User: The target is an AMP-activated protein kinase glycogen-binding domain-containing protein from Sorangium, possibly just one domain of it: MKRIKLKLHSDEYHLSAVGFLFEAPAPAADPEGVKPFSIRNTVFPEFDLEPGNYVFRFRIRNGSGKFQLFAFDPKTNQSTRAEYDTASGADGLTFRFTVAP

The starting design is a 68-residue minibinder: MTREEKLKILKEKAKEIIKYFSSLGIDEFYFFSEKNLVYGFMFELNDDYDLAVILTPDKIKMEEVKNQ

Structure prediction before any mutation:
Amino acid sequence: MKRIKLKLHSDEYHLSAVGFLFEAPAPAADPEGVKPFSIRNTVFPEFDLEPGNYVFRFRIRNGSGKFQLFAFDPKTNQSTRAEYDTASGADGLTFRFTVAP
Amino acid sequence: MTREEKLKILKEKAKEIIKYFSSLGIDEFYFFSEKNLVYGFMFELNDDYDLAVILTPDKIKMEEVKNQ
């Protein structure tokens, strides 16, 4: 199990997002495998995750503009990054990352 | 049951769902579904909290999400 930090980053905009984190494929018949949460520029939620492939399905709740999502493993200094622009869509968004063994 | 009968029932149920959300003052929500029959809904309750509802065929989890 590893401690993974998520970060929403935008240089110029104040944004918040809400959504669900789960391992892919999503756990059948077990809602406890799906973790709802919110995130914004100033908050860095942390999760203890088993190795595997993860999906954060989300929408922007407030704000607009360009932003990035990061999943960061502080022990390895490895991160996954994705870039977004609400002009291309603010709903039905997906951020995928892997937690290494 | 014919295709037309199924469509009529689905239309009636959709109207009921929309009326129910409107009566609760819910005008924004997000949902997703996944092939393992997991459904997630995020309902905006007020400025401070959303309600997350996660469903499978046999179980439900509800959790408040603070807007932070």

How does it sit on the target?

Model: The binder has a helix and four strands, but the predictions give it no settled place on the target. Every structure here, and every gain, loss or tie in binding, is a computational estimate rather than a measurement.

User: Binder Glu63, in strand 4, has no defined partner. If the binder carried E63Q, would its binding get stronger?

Model: No, predicted binding stays about the same. Removing this charge leaves the placement uncertain, and the start remains the running best.

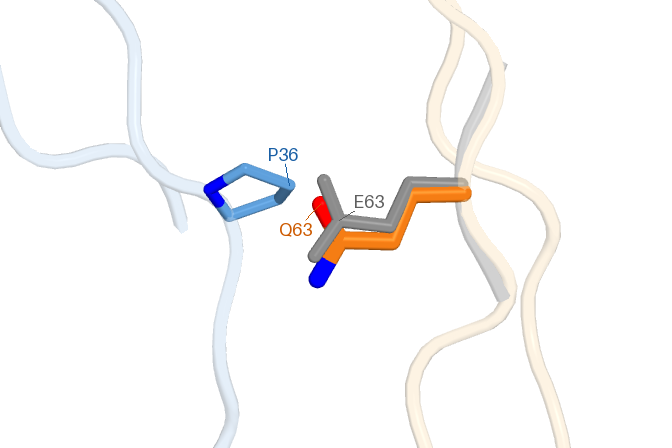
E63Q near target Pro36, with the old side chain gray, the new one orange and target residues blue. The close-ups each come from a single predicted structure, whose polar contacts are dashed; the discussion ignores those that don't recur across predictions.

User: Val65, on the same binder strand, also lacks known contacts. With V65K, is binding tightened or loosened?

Model: Loosened, by the look of the prediction. Lysine swaps a compact, strand-favoring side chain for a long, charged one, though without a reliable pose the cause is unclear.

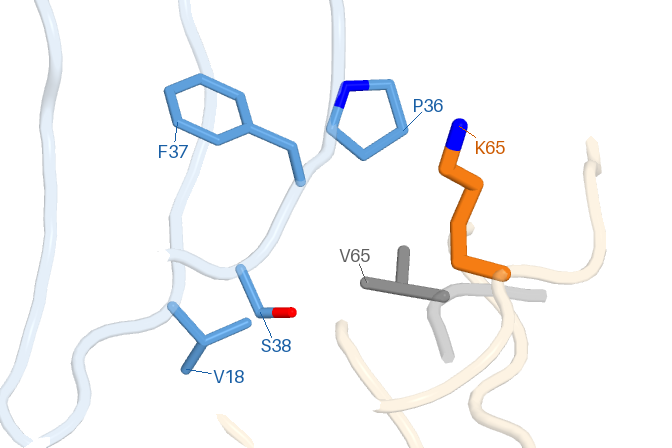
V65K with target Val18, Pro36, Phe37 and Ser38.

User: Binder Phe41, Thr56 and Glu63 lie in strands 2, 3 and 4, with no established contacts. Are F41V, T56L and E63I together likely to be harmful?

Model: Yes, they are predicted to be harmful. The mutant has no dependable placement, and no single substitution can be blamed.

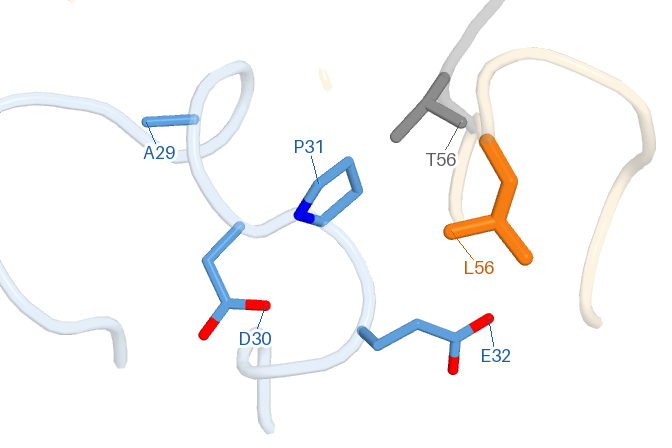
T56L with target Ala29, Asp30, Pro31 and Glu32.

User: Binder Met42, in strand 2, has no assigned partner. Is binding better after M42F, or not?

Model: Not better; it is predicted to be about unchanged. The new ring does rest against target Val18, Gly19, Phe20, Pro36 and Phe37, a nonpolar patch, but the start stays the running best.

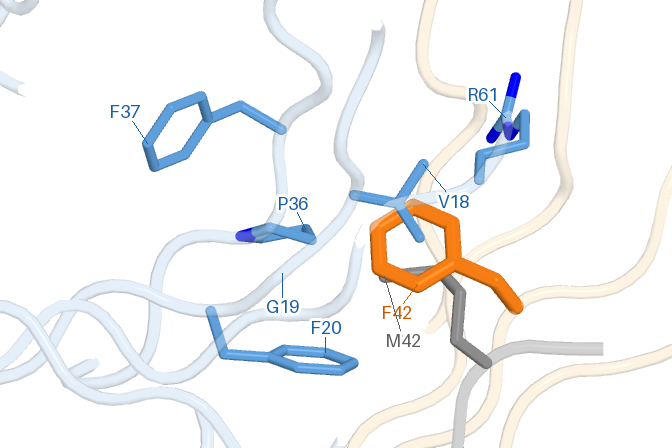
M42F with target Val18, Gly19, Phe20, Pro36, Phe37 and Arg61.

User: Back to binder Thr56 and Val65, still unplaced. If T56K and V65L went in, would the complex be more or less stable?

Model: Less stable, as modelled, with no contacts to explain it. Both substitutions remove beta-branched residues, which generally suit strands, so the binder's sheet may suffer.

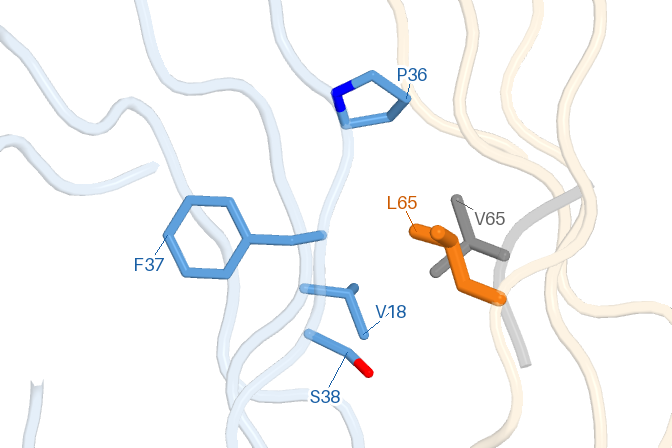
V65L with target Val18, Pro36, Phe37 and Ser38.

User: Binder Glu34 in strand 1 and Asn36 in the following loop have no known partners. Do E34K and N36D leave binding unchanged?

Model: No, predicted binding goes down. The pair reverses one charge and adds another, but the pose is too uncertain to say which matters.

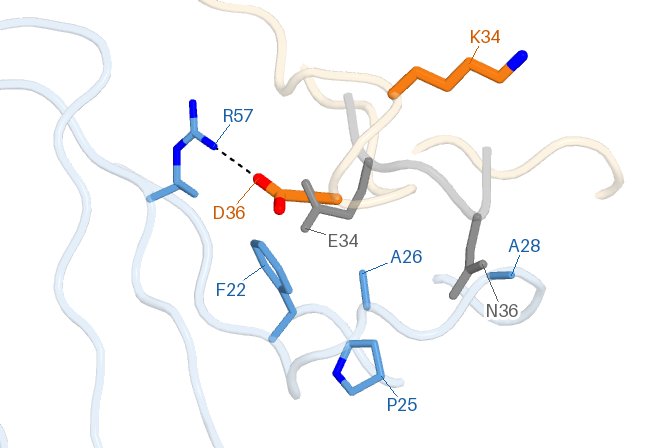
E34K and N36D with target Phe22, Pro25, Ala26, Ala28 and Arg57.

User: Binder Glu28, in strand 1, has no defined contact. Would E28D make binding stronger?

Model: No, it is expected to stay about the same. The shorter Asp28 forms a salt bridge with target Arg59, which seems insufficient alone. The start is still the running best.

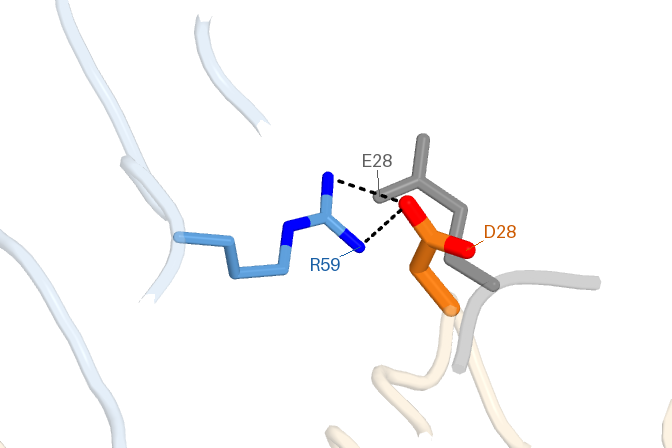
E28D with target Arg59.

User: Binder Tyr30 in strand 1, Ile54 in strand 3 and terminal Gln68 are likewise unplaced. Do Y30F, I54L and Q68L tighten or loosen binding?

Model: Seemingly neither, in the prediction. Losing two polar groups and reshaping a nonpolar side chain brings no settled pose.

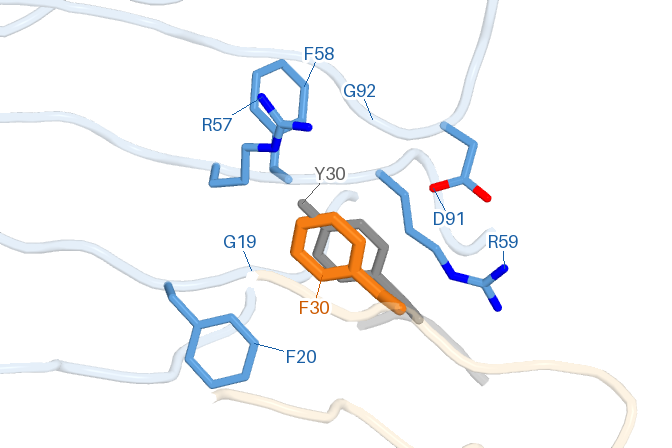
Y30F with target Gly19, Phe20, Arg57, Phe58, Arg59, Asp91 and Gly92.

User: Neither binder Asn36 nor Glu44, in strand 2, has an established partner. Are N36W and E44Q likely to be harmful?

Model: No, the computed effect is about neutral. With a large ring added and a charge removed, the placement stays unresolved, and neither substitution is kept.

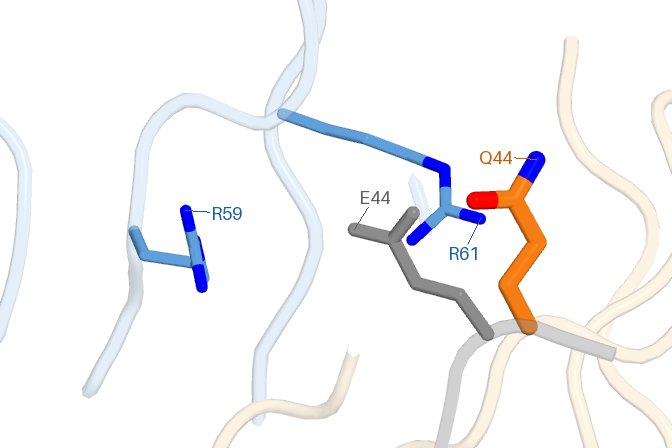
E44Q with target Arg59 and Arg61.

User: Binder Tyr30 and Asp50, in strand 3, have no defined contacts. Is binding better after Y30F with D50H, or not?

Model: Better, yes, and by a large predicted margin. The binder now has a defined pose: Phe30 grazes target Arg57, and His50 lies against target Val18 and Arg61. A histidine ring plausibly suits that valine better than a carboxylate does. Y30F brought no gain in its earlier combination, but D50H is never tested alone, so credit goes to the pair. This mutant becomes the running best.

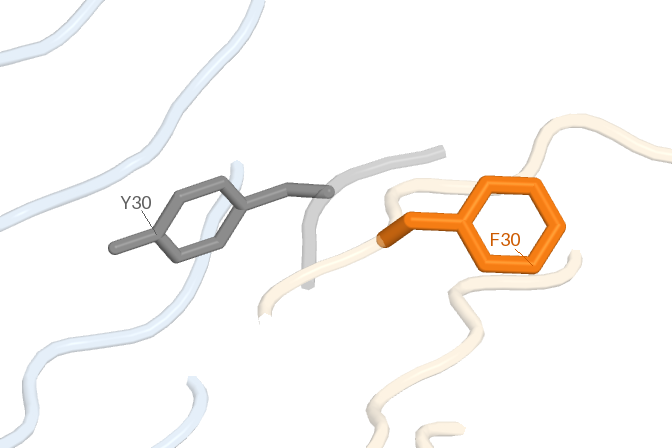
Y30F, with the old binder laid onto the new pose and no target residue close enough to draw.

User: In that design, binder Phe41 only brushes target Phe20. Would F41V make the complex more or less stable?

Model: Less stable, according to the prediction, so Phe41 stays. Valine brushes Phe20 too, so the contacts don't explain the drop. The large ring may support the binder's own core.

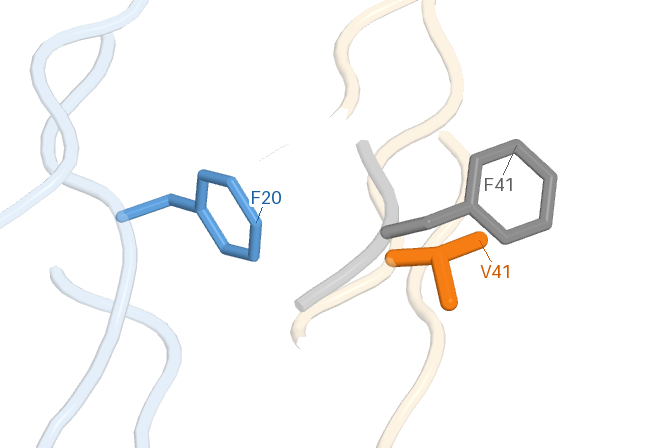
F41V with target Phe20.

User: Binder Phe29, in strand 1, has no lasting target contact, while Val38, in strand 2, touches target Ala29. Do F29Y and V38L leave binding unchanged?

Model: No, predicted binding goes up greatly, and both enter the running best. Leu38 reaches target Val34 as well as Ala29, although binder Thr56 loses touch with target Asp30. Leucine's extra length may fit this nonpolar loop better. Tyr29 has no regular partner, but could contribute indirectly.

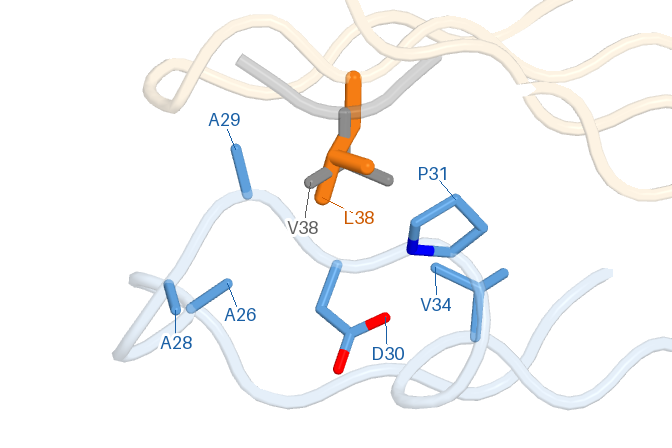
V38L with target Ala26, Ala28, Ala29, Asp30, Pro31 and Val34.

User: Binder Ala14, in the helix, makes no consistent contact with the target. Would A14Q strengthen binding?

Model: Yes, it is predicted to get stronger, and A14Q is carried forward. Gln14 has no consistent contact either. Elsewhere, target Arg57 gains packing from binder Phe32 and a salt bridge from binder Glu34, while binder Gln68 leaves target Val43. The effect looks indirect, perhaps a small adjustment of the sheet.

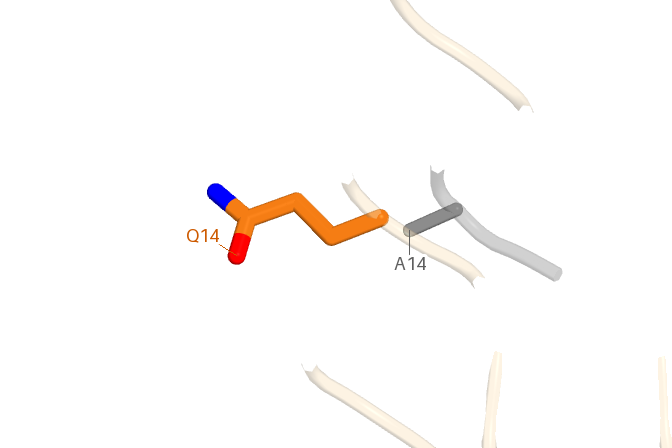
A14Q, with no target residue close enough to draw.

User: Binder Phe30 now lies against target Gly19, Phe20, Arg57, Phe58 and Arg59, and binder Met42 against target Val18, Gly19 and Phe20. With F30Y and M42I, is binding tightened or loosened?

Model: Loosened sharply, by the look of the model, and the defined pose is lost. The hydroxyl may be hard to bury, or rigid isoleucine may fit less well than flexible methionine. Either could be responsible, and neither is kept.

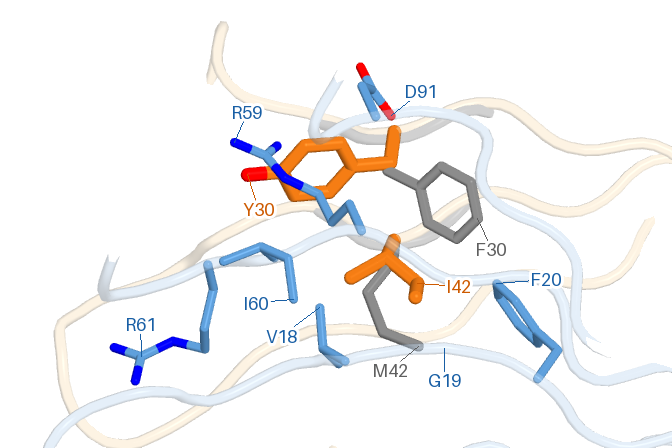
F30Y and M42I laid onto the earlier design's pose, with target Val18, Gly19, Phe20, Arg59, Ile60, Arg61 and Asp91.

User: Binder Phe32, in strand 1, contacts target Phe20, Phe22 and Arg57. Binder Lys59, in strand 4, touches target Pro31 and forms a salt bridge with target Asp30. Are F32L and K59E likely to be harmful?

Model: Yes, very harmful in the prediction, so both are dropped. Leu32 only skims Arg57, and binder Glu34 loses its bridge to that arginine. Glu59 keeps Pro31 but loses Asp30. Binder Met42 and Gln68 pick up target Pro36 and Val43, respectively, without making up the difference. Lost aromatic packing and like charges near Asp30 are both plausible causes.

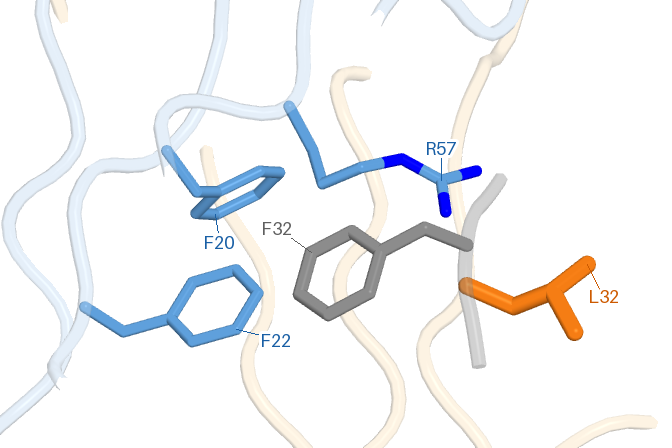
F32L with target Phe20, Phe22 and Arg57.

User: Binder Glu28 and the loop residue Lys35 have no persistent target contacts, and Glu63 touches target Pro36. Is binding better after E28D, K35P and E63Q, or not?

Model: Better, yes, as predicted, making this mutant the running best. Asp28 forms a salt bridge with target Arg59, Gln63 keeps Pro36, and Pro35 makes no regular contact, though it may stiffen the loop. Binder Met42 gains target Pro36, binder Glu44 pairs with target Arg61, and binder Lys61 hydrogen-bonds to the backbone of target Val34. E28D and E63Q were each neutral in the unsettled starting design, but that different background doesn't isolate K35P.

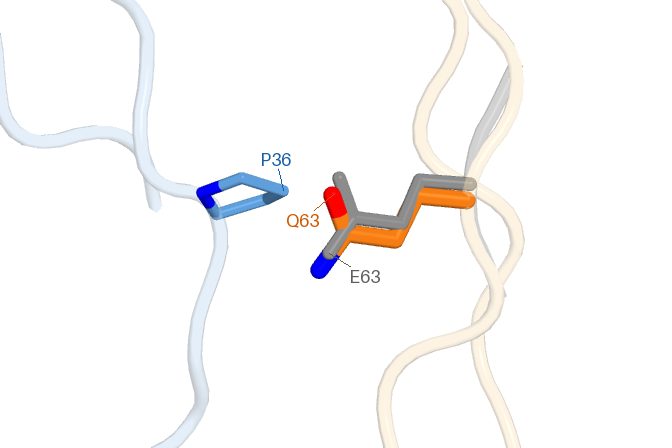
E63Q with target Pro36.

User: Which design is best overall?

Model: That last mutant, with a confidently modelled interface and far better predicted binding than the start. It carries A14Q, E28D, F29Y, Y30F, K35P, V38L, D50H and E63Q: MTREEKLKILKEKQKEIIKYFSSLGIDDYFFFSEPNLLYGFMFELNDDYHLAVILTPDKIKMQEVKNQ

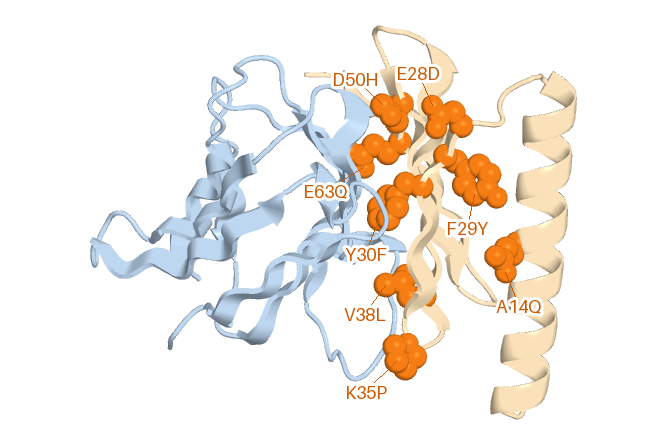
The final complex, with the target pale blue, the binder pale orange and side chains that differ from the start as orange spheres.

User: What does this target want from a binder?

Model: The predictions favor a sheet with a nonpolar center covering target Val18, Phe20, Phe22, Val34 and Pro36. On the binder, that means phenylalanines at 30 and 32, leucine at 38, methionine at 42, and Ala52, Ile54 and Val65 alongside, with His50 against target Val18 and Arg61.

Around that center, they favor complementary charges: binder Asp28, Glu34 and Glu44 for target Arg57, Arg59 and Arg61, and binder Lys61 for target Glu32. Binder Gln68 adds backbone hydrogen bonds to target Ser38 and Arg40. Positions with little or no contact, such as binder Gln14 and Phe41, also seem to matter.

The predictions disfavor valine at binder position 41 and lysine at 65. They also disfavor F30Y with M42I, F32L with K59E, E34K with N36D, T56K with V65L, and F41V with T56L and E63I, though those warnings apply to the combinations.